# Designing a minibinder against Mediator subunit 15

A lysine stands out on this helical site, offering a binder both a positive charge to pair with and a long hydrocarbon stem to lean against. Beside it runs a hydrophobic strip bordered by arginines and glutamates. The target is Mediator of RNA polymerase II transcription subunit 15 from Araneoidea, possibly a single domain of it, and the binder is a 78-residue miniprotein.

Target sequence: MENMADSQDNAWRTHSFRQNVRAKIEEAIRQSGNPTTKSVGEMENHVFQKAKTREEYLGYVARLIIHVREMSE

Starting binder: LREFIRELFRLIGRIKGDPEDKQLARDFISAAARSRSRREFRVYLRAAMLLIKSSVPSDPGLAREFRRLFRRLRRRYL

Predicted structure:
Amino acid sequence: MENMADSQDNAWRTHSFRQNVRAKIEEAIRQSGNPTTKSVGEMENHVFQKAKTREEYLGYVARLIIHVREMSE
Amino acid sequence: LREFIRELFRLIGRIKGDPEDKQLARDFISAAARSRSRREFRVYLRAAMLLIKSSVPSDPGLAREFRRLFRRLRRRYL
């Protein structure tokens, strides 16, 4: 197990972290009651490719979650 | 703000659920605390509150505590 602070800075790139993010986006869509034709994987991958840092990734994810929830009544 | 964050973390610790879900909510709260703009702060805080709502179990006491805290947060910061 790594004990480096840099491992925390890179944790957002892991498959486990990204799958959890995708699950949260799916839950937000389910809670909105609005089906979407857009793939959650494609939405998440788009923000992942745009992000250069952990903070940017979390910011894009937060905005995406808010966006899909605002599609609900 | 630090007082609200401590209360949020304490209540999140009481959620019975997947540790990764709880950690994501904590990550958003931490990002809000480090944000440099009011707009960025509000985005992170709202996202954290939404994640917590979907993660809180049927525990009516815990859910009530979160609702009280969220009302205070919305009044003060949102």
């Amino acid at each position: 197990m790594e004990n480096m602070a840099d491992s925390q800075d890179n944790a957002w790139r892991t498959h486990s972290f990204r799958q959890n993010v995708r699950a949260k986006i799916e839950e937000a869509i389910r809670q909105s009651g609005n089906p979407t034709t857009k793939s959650v994987g494609e939405m998440e991958n788009h923000v992942f490719q745009k992000a250069k840092t952990r903070e940017e990734y979390l910011g894009y994810v937060a905005r995406l979650i808010i966006h899909v929830r605002e599609m609900s009544e | 703000l630090r007082e609200f964050i401590r209360e949020l973390f304490r209540l999140i610790g009481r959620i019975k659920g997947d540790p990764e879900d709880k950690q994501l909510a904590r990550d958003f709260i931490s990002a809000a605390a480090r944000s440099r703009s009011r707009r960025e702060f509000r985005v992170y805080l709202r996202a954290a509150m939404l994640l917590i709502k979907s993660s809180v179990p049927s525990d009516p006491g815990l859910a009530r505590e979160f609702r009280r805290l969220f009302r205070r947060l919305r009044r003060r910061y949102l």

Every structure and binding outcome here comes from computation, not experiment. Each variant is made from the reference, meaning the best design so far, and compared with it. Target residues are marked as such, and all other residues and all mutations belong to the binder.

## The lysine and the hydrophobic strip

The first variant combines D21T, L50W and L51Y. D21, on helix 2, forms a salt bridge with target K24. On helix 3, L51 rests against the same lysine and L50 against target I66 and R69. Relative to the reference, the combination seems to disfavor complex formation in the model. No reliable pose emerges, so the cause is uncertain, but the variant gives up a charge pair while asking two bulky rings to fit where leucines sat.

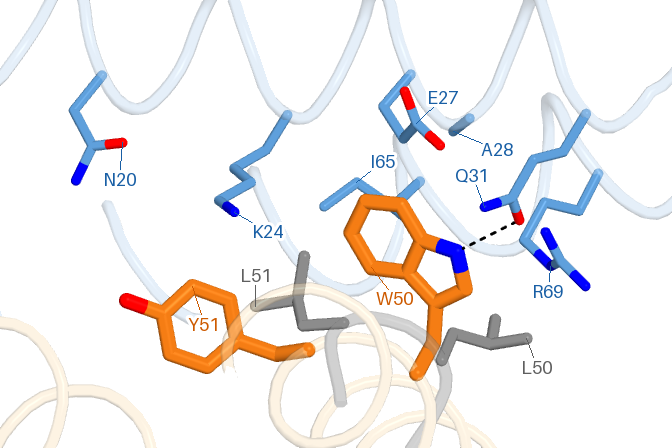
L50W and L51Y near target K24, I65 and R69, with old side chains in gray, new ones in orange and target residues in blue. In every panel, a dashed line is a polar contact in that particular model; some don't hold up in repeat predictions, and the text doesn't count them.

D21E and F28D change the lysine's salt-bridge partner and a helix 2 ring that lies across target L58, V61, A62 and I65. Our model estimates that the pair diminishes binding, and it cannot place the binder with confidence. Glutamate keeps the charge at 21, so the likelier culprit is aspartate at 28, which would have to shed water to sit on a nonpolar surface.

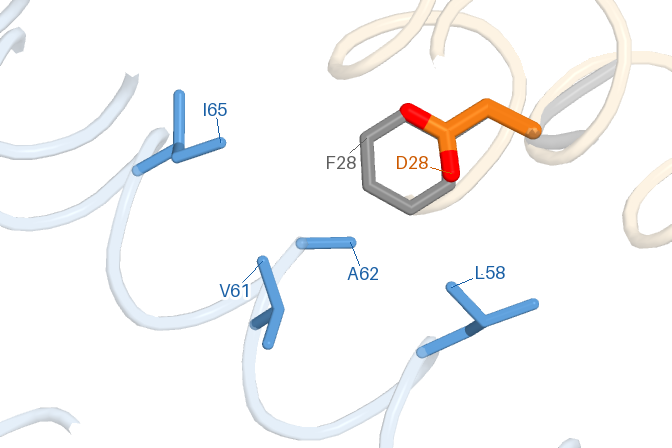
F28D, overlaid on the reference pose, with target L58, V61, A62 and I65.

The next variant carries D27N, F28L and L50M. D27 pairs with target R54, while F28 and L50 cover different stretches of the strip. Modelled in complex with the target, this variant is seemingly a weaker binder. Its position is unresolved. Each mutation is conservative, but a lost charge, a smaller hydrophobic surface and a more flexible side chain may add up.

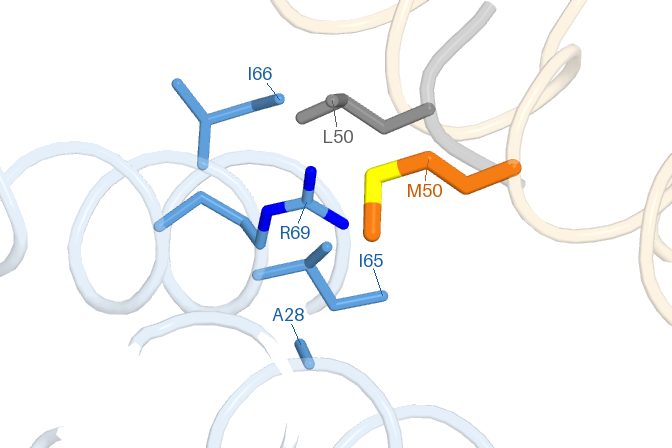
L50M beside target I65, I66 and R69.

A47K and L50F alter neighboring turns of helix 3, where A47 meets target A62 and I66, and L50 meets target I66 and R69. This variant is predicted to be a worse binder than the reference. The model finds no convincing arrangement, perhaps because a long, charged lysine cannot use the space that holds an alanine's methyl group.

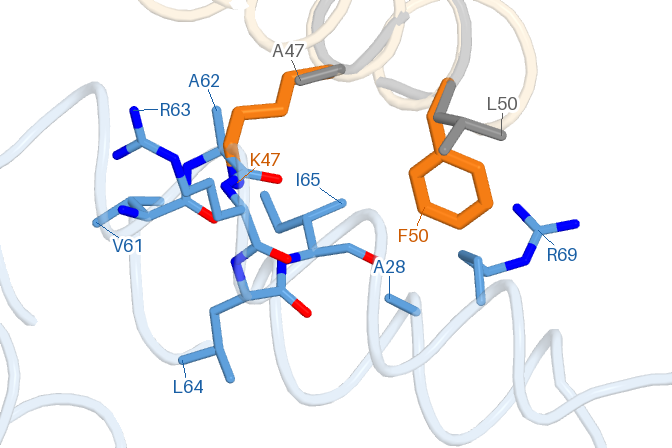
A47K and L50F, overlaid on the reference pose, near target A62, I65 and R69.

L24A shortens a helix 2 leucine that leans on target K24, and A47V enlarges the alanine facing target A62 and I66. Our read of the prediction is a probable loss in affinity. There are no dependable contacts to inspect, but the first mutation could leave a gap while the second pushes the helices apart. The starting design remains the reference.

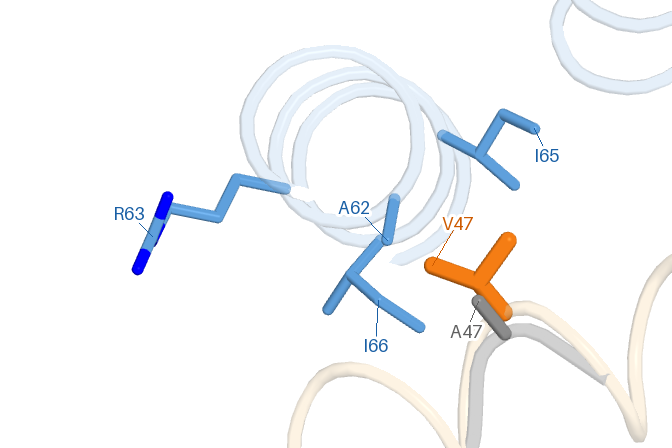
A47V, overlaid on the reference pose, facing target A62, I65 and I66.

## The polar rim and helix 3

D21Q comes with P57R. D21 holds the salt bridge to target K24, and P57 sits in a loop with no lasting target contact. Relative to the reference, the pair seems to strongly favor complex formation in the model. Q21 only grazes target K24, and R57 only grazes target Q31. Elsewhere, R34 no longer lies close to the like-charged target R54. That may relieve some repulsion, but the contacts do not explain so large a gain. Both mutations are carried forward.

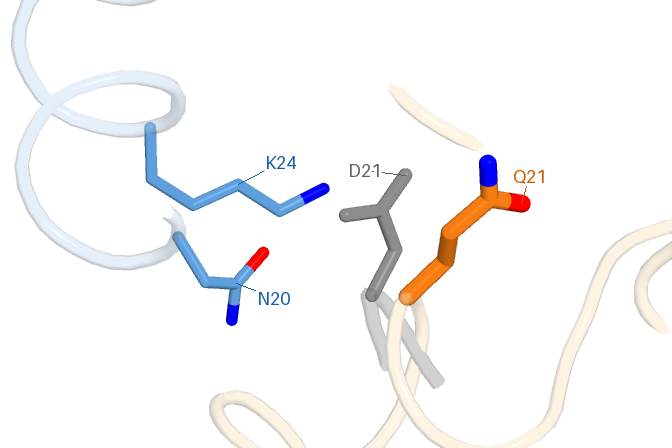
D21Q beside target N20 and K24.

Y44F, L50I and S54D all lie on helix 3. Y44 covers target L58, G59 and A62 and hydrogen-bonds to the backbone of target E55 and G59. L50 touches target I66 and R69, and S54 hydrogen-bonds to target E27. Our model estimates that the set boosts binding.

F44 keeps the ring's packing without the hydrogen bonds, I50 additionally reaches target I65, and L24 picks up target V21. D54 forms a salt bridge with target R69, although it also sits against the negative target E27. Broader packing and the new charge pair plausibly outweigh the costs. All three mutations enter the reference.

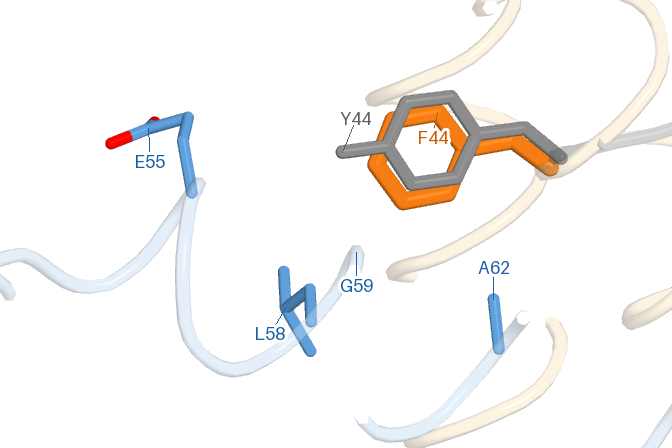
Y44F with target E55, L58, G59 and A62.

R34K and V43F replace a helix 2 arginine, now paired with target E55, and a helix 3 valine resting on target R63. The modelled variant is seemingly a much weaker binder. K34 has no stable partner, while F43 spreads over target G59, A62, R63 and I66. Farther along, D54 trades target E27 and R69 for a hydrogen bond to target Q31, and R57 stops packing against that glutamine. The ring may act as a wedge, gaining local contact while displacing the far end of the helix.

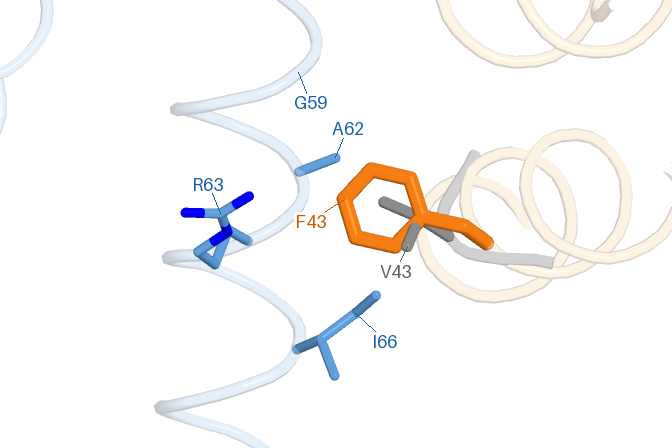
V43F against target G59, A62, R63 and I66.

## The central face and its flanks

L24D, V43I and F44I span both contact helices. L24 touches target V21 and K24, V43 touches target R63, and F44 covers target L58, G59 and A62. The variant is predicted to be a far worse binder than the reference. No trustworthy pose is found. Burying a carboxylate beside target V21 and replacing a flat ring with a branched chain are both plausible causes.

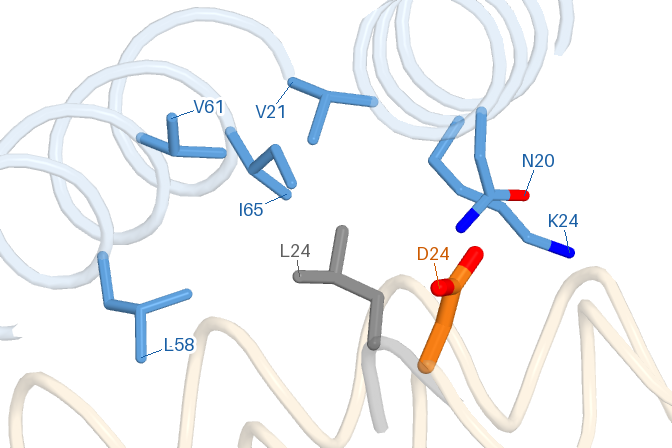
L24D, overlaid on the reference pose, near target V21, K24, L58 and V61.

A47Y and I50W put aromatic rings where alanine meets target A62 and I66 and isoleucine meets target I65, I66 and R69. Our read of the prediction is a probable large loss in affinity. The binder has no well-defined placement, which would fit two helices lying too close together to admit this much bulk.

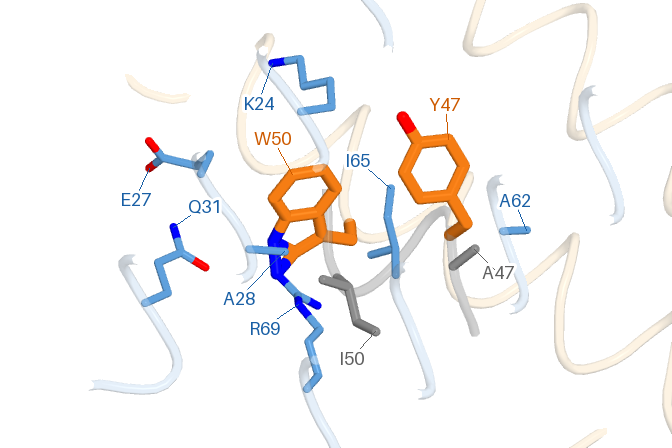
A47Y and I50W with target K24, A62, I65 and R69.

F44Y restores the hydroxyl on the ring over target L58, G59 and A62, while R57Q replaces an arginine that now packs against and hydrogen-bonds to target Q31. Relative to the reference, the pair seems to strongly disfavor complex formation in the model. Y44 regains its hydrogen bonds to the target backbone, but Q57 makes no lasting contact and D54 loses target E27 and R69. Accommodating the hydroxyl may shift helix 3, though its effect cannot be separated from the loop change.

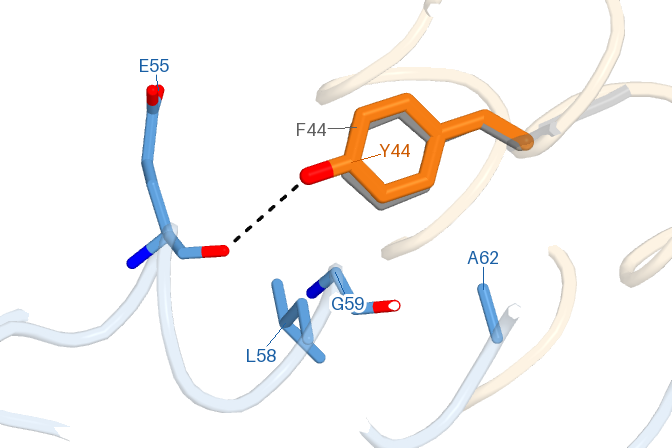
F44Y beside target E55, L58, G59 and A62.

A47T and D54Q change the alanine against target A62 and I66 and the aspartate between target E27 and R69. Our model estimates that they sharply diminish binding. The pose is too uncertain to read. Threonine's branch may crowd the interface, and glutamine gives up the attraction to target R69 along with any repulsion from target E27.

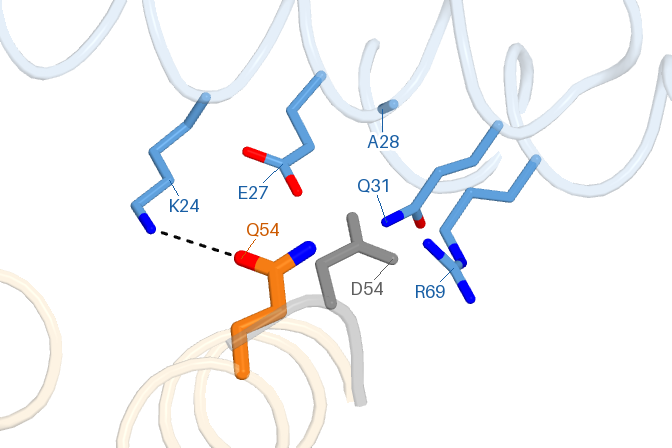
D54Q near target E27, Q31 and R69.

F44Y, R46Y and A47F cluster on helix 3. F44 and A47 flank target A62, and R46 lies against target I66 while pairing with target E70. Modelled with the target, this variant is seemingly a much weaker binder. It adopts no clear binding mode. Every enlargement of A47 so far accompanies a predicted loss, which suggests crowding, although other mutations are always present.

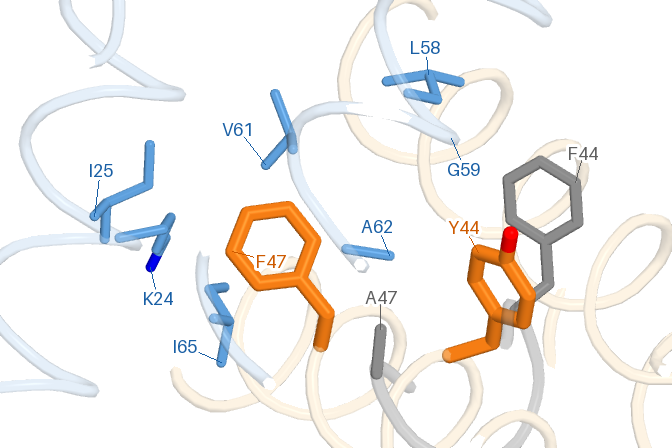
F44Y and A47F with target L58, G59, A62 and I65.

## The loops and neighboring helix positions

R34F and R57P remove the arginines that engage target E55 and Q31, respectively. The variant is predicted to be about as good a binder as the reference. Neither new residue keeps a target contact, so these peripheral interactions appear dispensable. That points toward V43F and F44Y in the earlier pairs that also removed these arginines, without proving either responsible. The reference is unchanged.

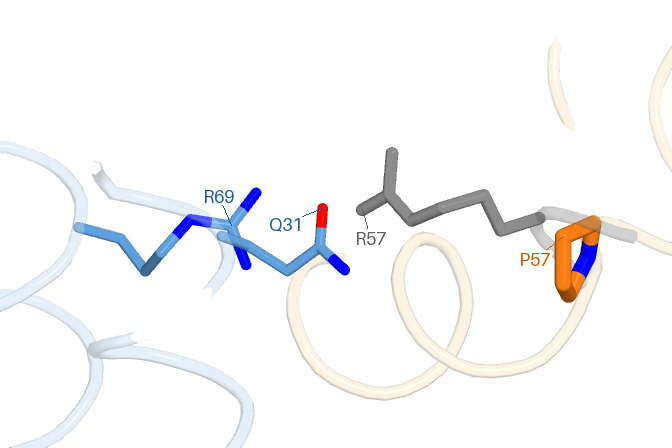
R57P with target Q31 and R69.

G17E adds an acid at a loop position with no persistent target contact, and A47G removes the methyl group that meets target A62 and I66. Our read of the prediction is a probable gain in affinity. E17 forms a salt bridge with target K24, G47 just brushes target I66, and the charge of D54 is no longer close to that of target E27. The new charge pair may help, and glycine may let helix 3 settle more comfortably despite its usual cost to helix stability. Both mutations are kept.

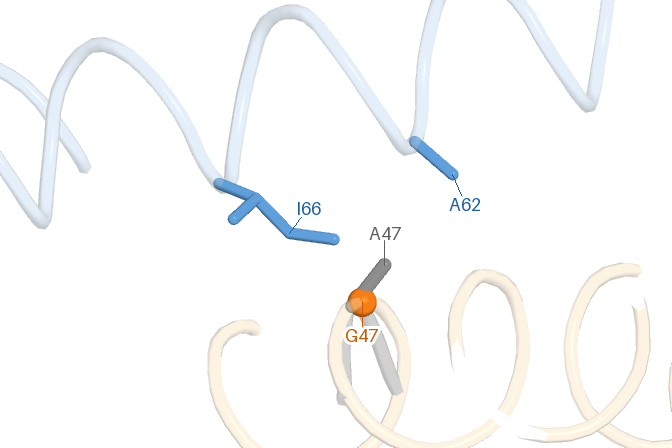
A47G opposite target A62 and I66.

Q21E and V43T change a glutamine with a backbone hydrogen bond to target K24 and the valine against target R63. Relative to the reference, they seem to leave modelled complex formation essentially unaffected. E21 keeps the hydrogen bond, and T43 lightly skims target G59, A62, R63 and I66. Both replacements preserve side-chain shape, which may be why they are tolerated. Neither is carried forward.

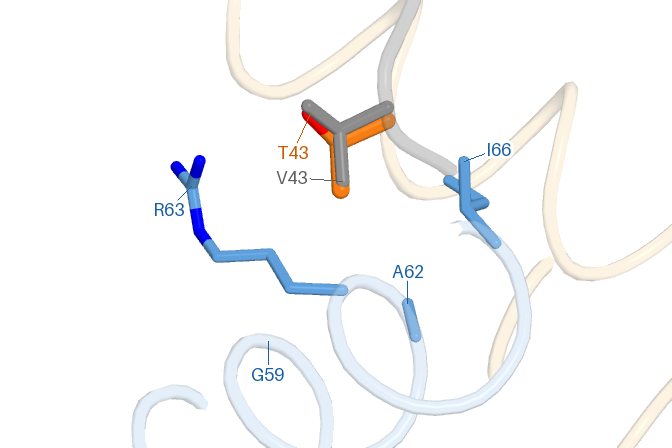
V43T near target G59, A62, R63 and I66.

## The whole interface

The best design carries G17E, D21Q, Y44F, A47G, L50I, S54D and P57R. It is predicted to bind far better than the starting design, and its interface is modelled with confidence.

Final binder: LREFIRELFRLIGRIKEDPEQKQLARDFISAAARSRSRREFRVFLRGAMILIKDSVRSDPGLAREFRRLFRRLRRRYL

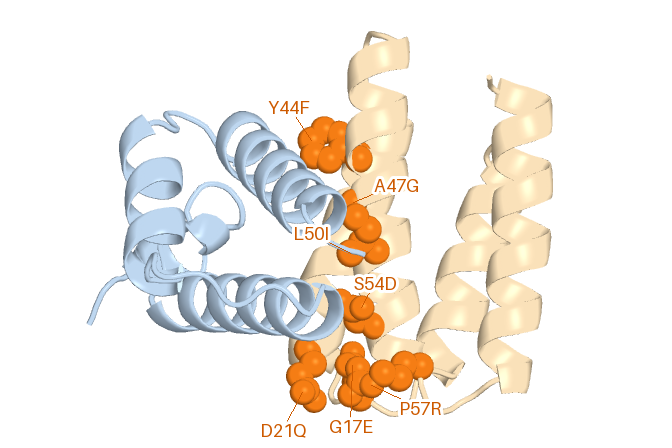
The final complex, with the target in pale blue, the binder in pale orange and side chains that differ from the start as orange spheres.

Because mutations always come in groups, preferences at single positions are inferences. The predictions favor a closely fitted hydrophobic center, with phenylalanines at 28 and 44 over target L58 and A62, leucine at 24 against target V21 and K24, and aliphatic side chains at 50 and 51 around target I65. They favor a tiny residue at 47, glycine or alanine, and a compact one at 43.

Around that center, they favor acids facing the target's positive charges: E17 with target K24, D27 with target R54, and D54 with target R69. Position 21 accepts glutamine or glutamate, and the arginines at 34 and 57 appear optional. The predictions argue against anything larger than alanine at 47, aromatic rings at 43 or 50, acids at 24 or 28, and a return to tyrosine at 44 for the sake of its hydrogen bonds.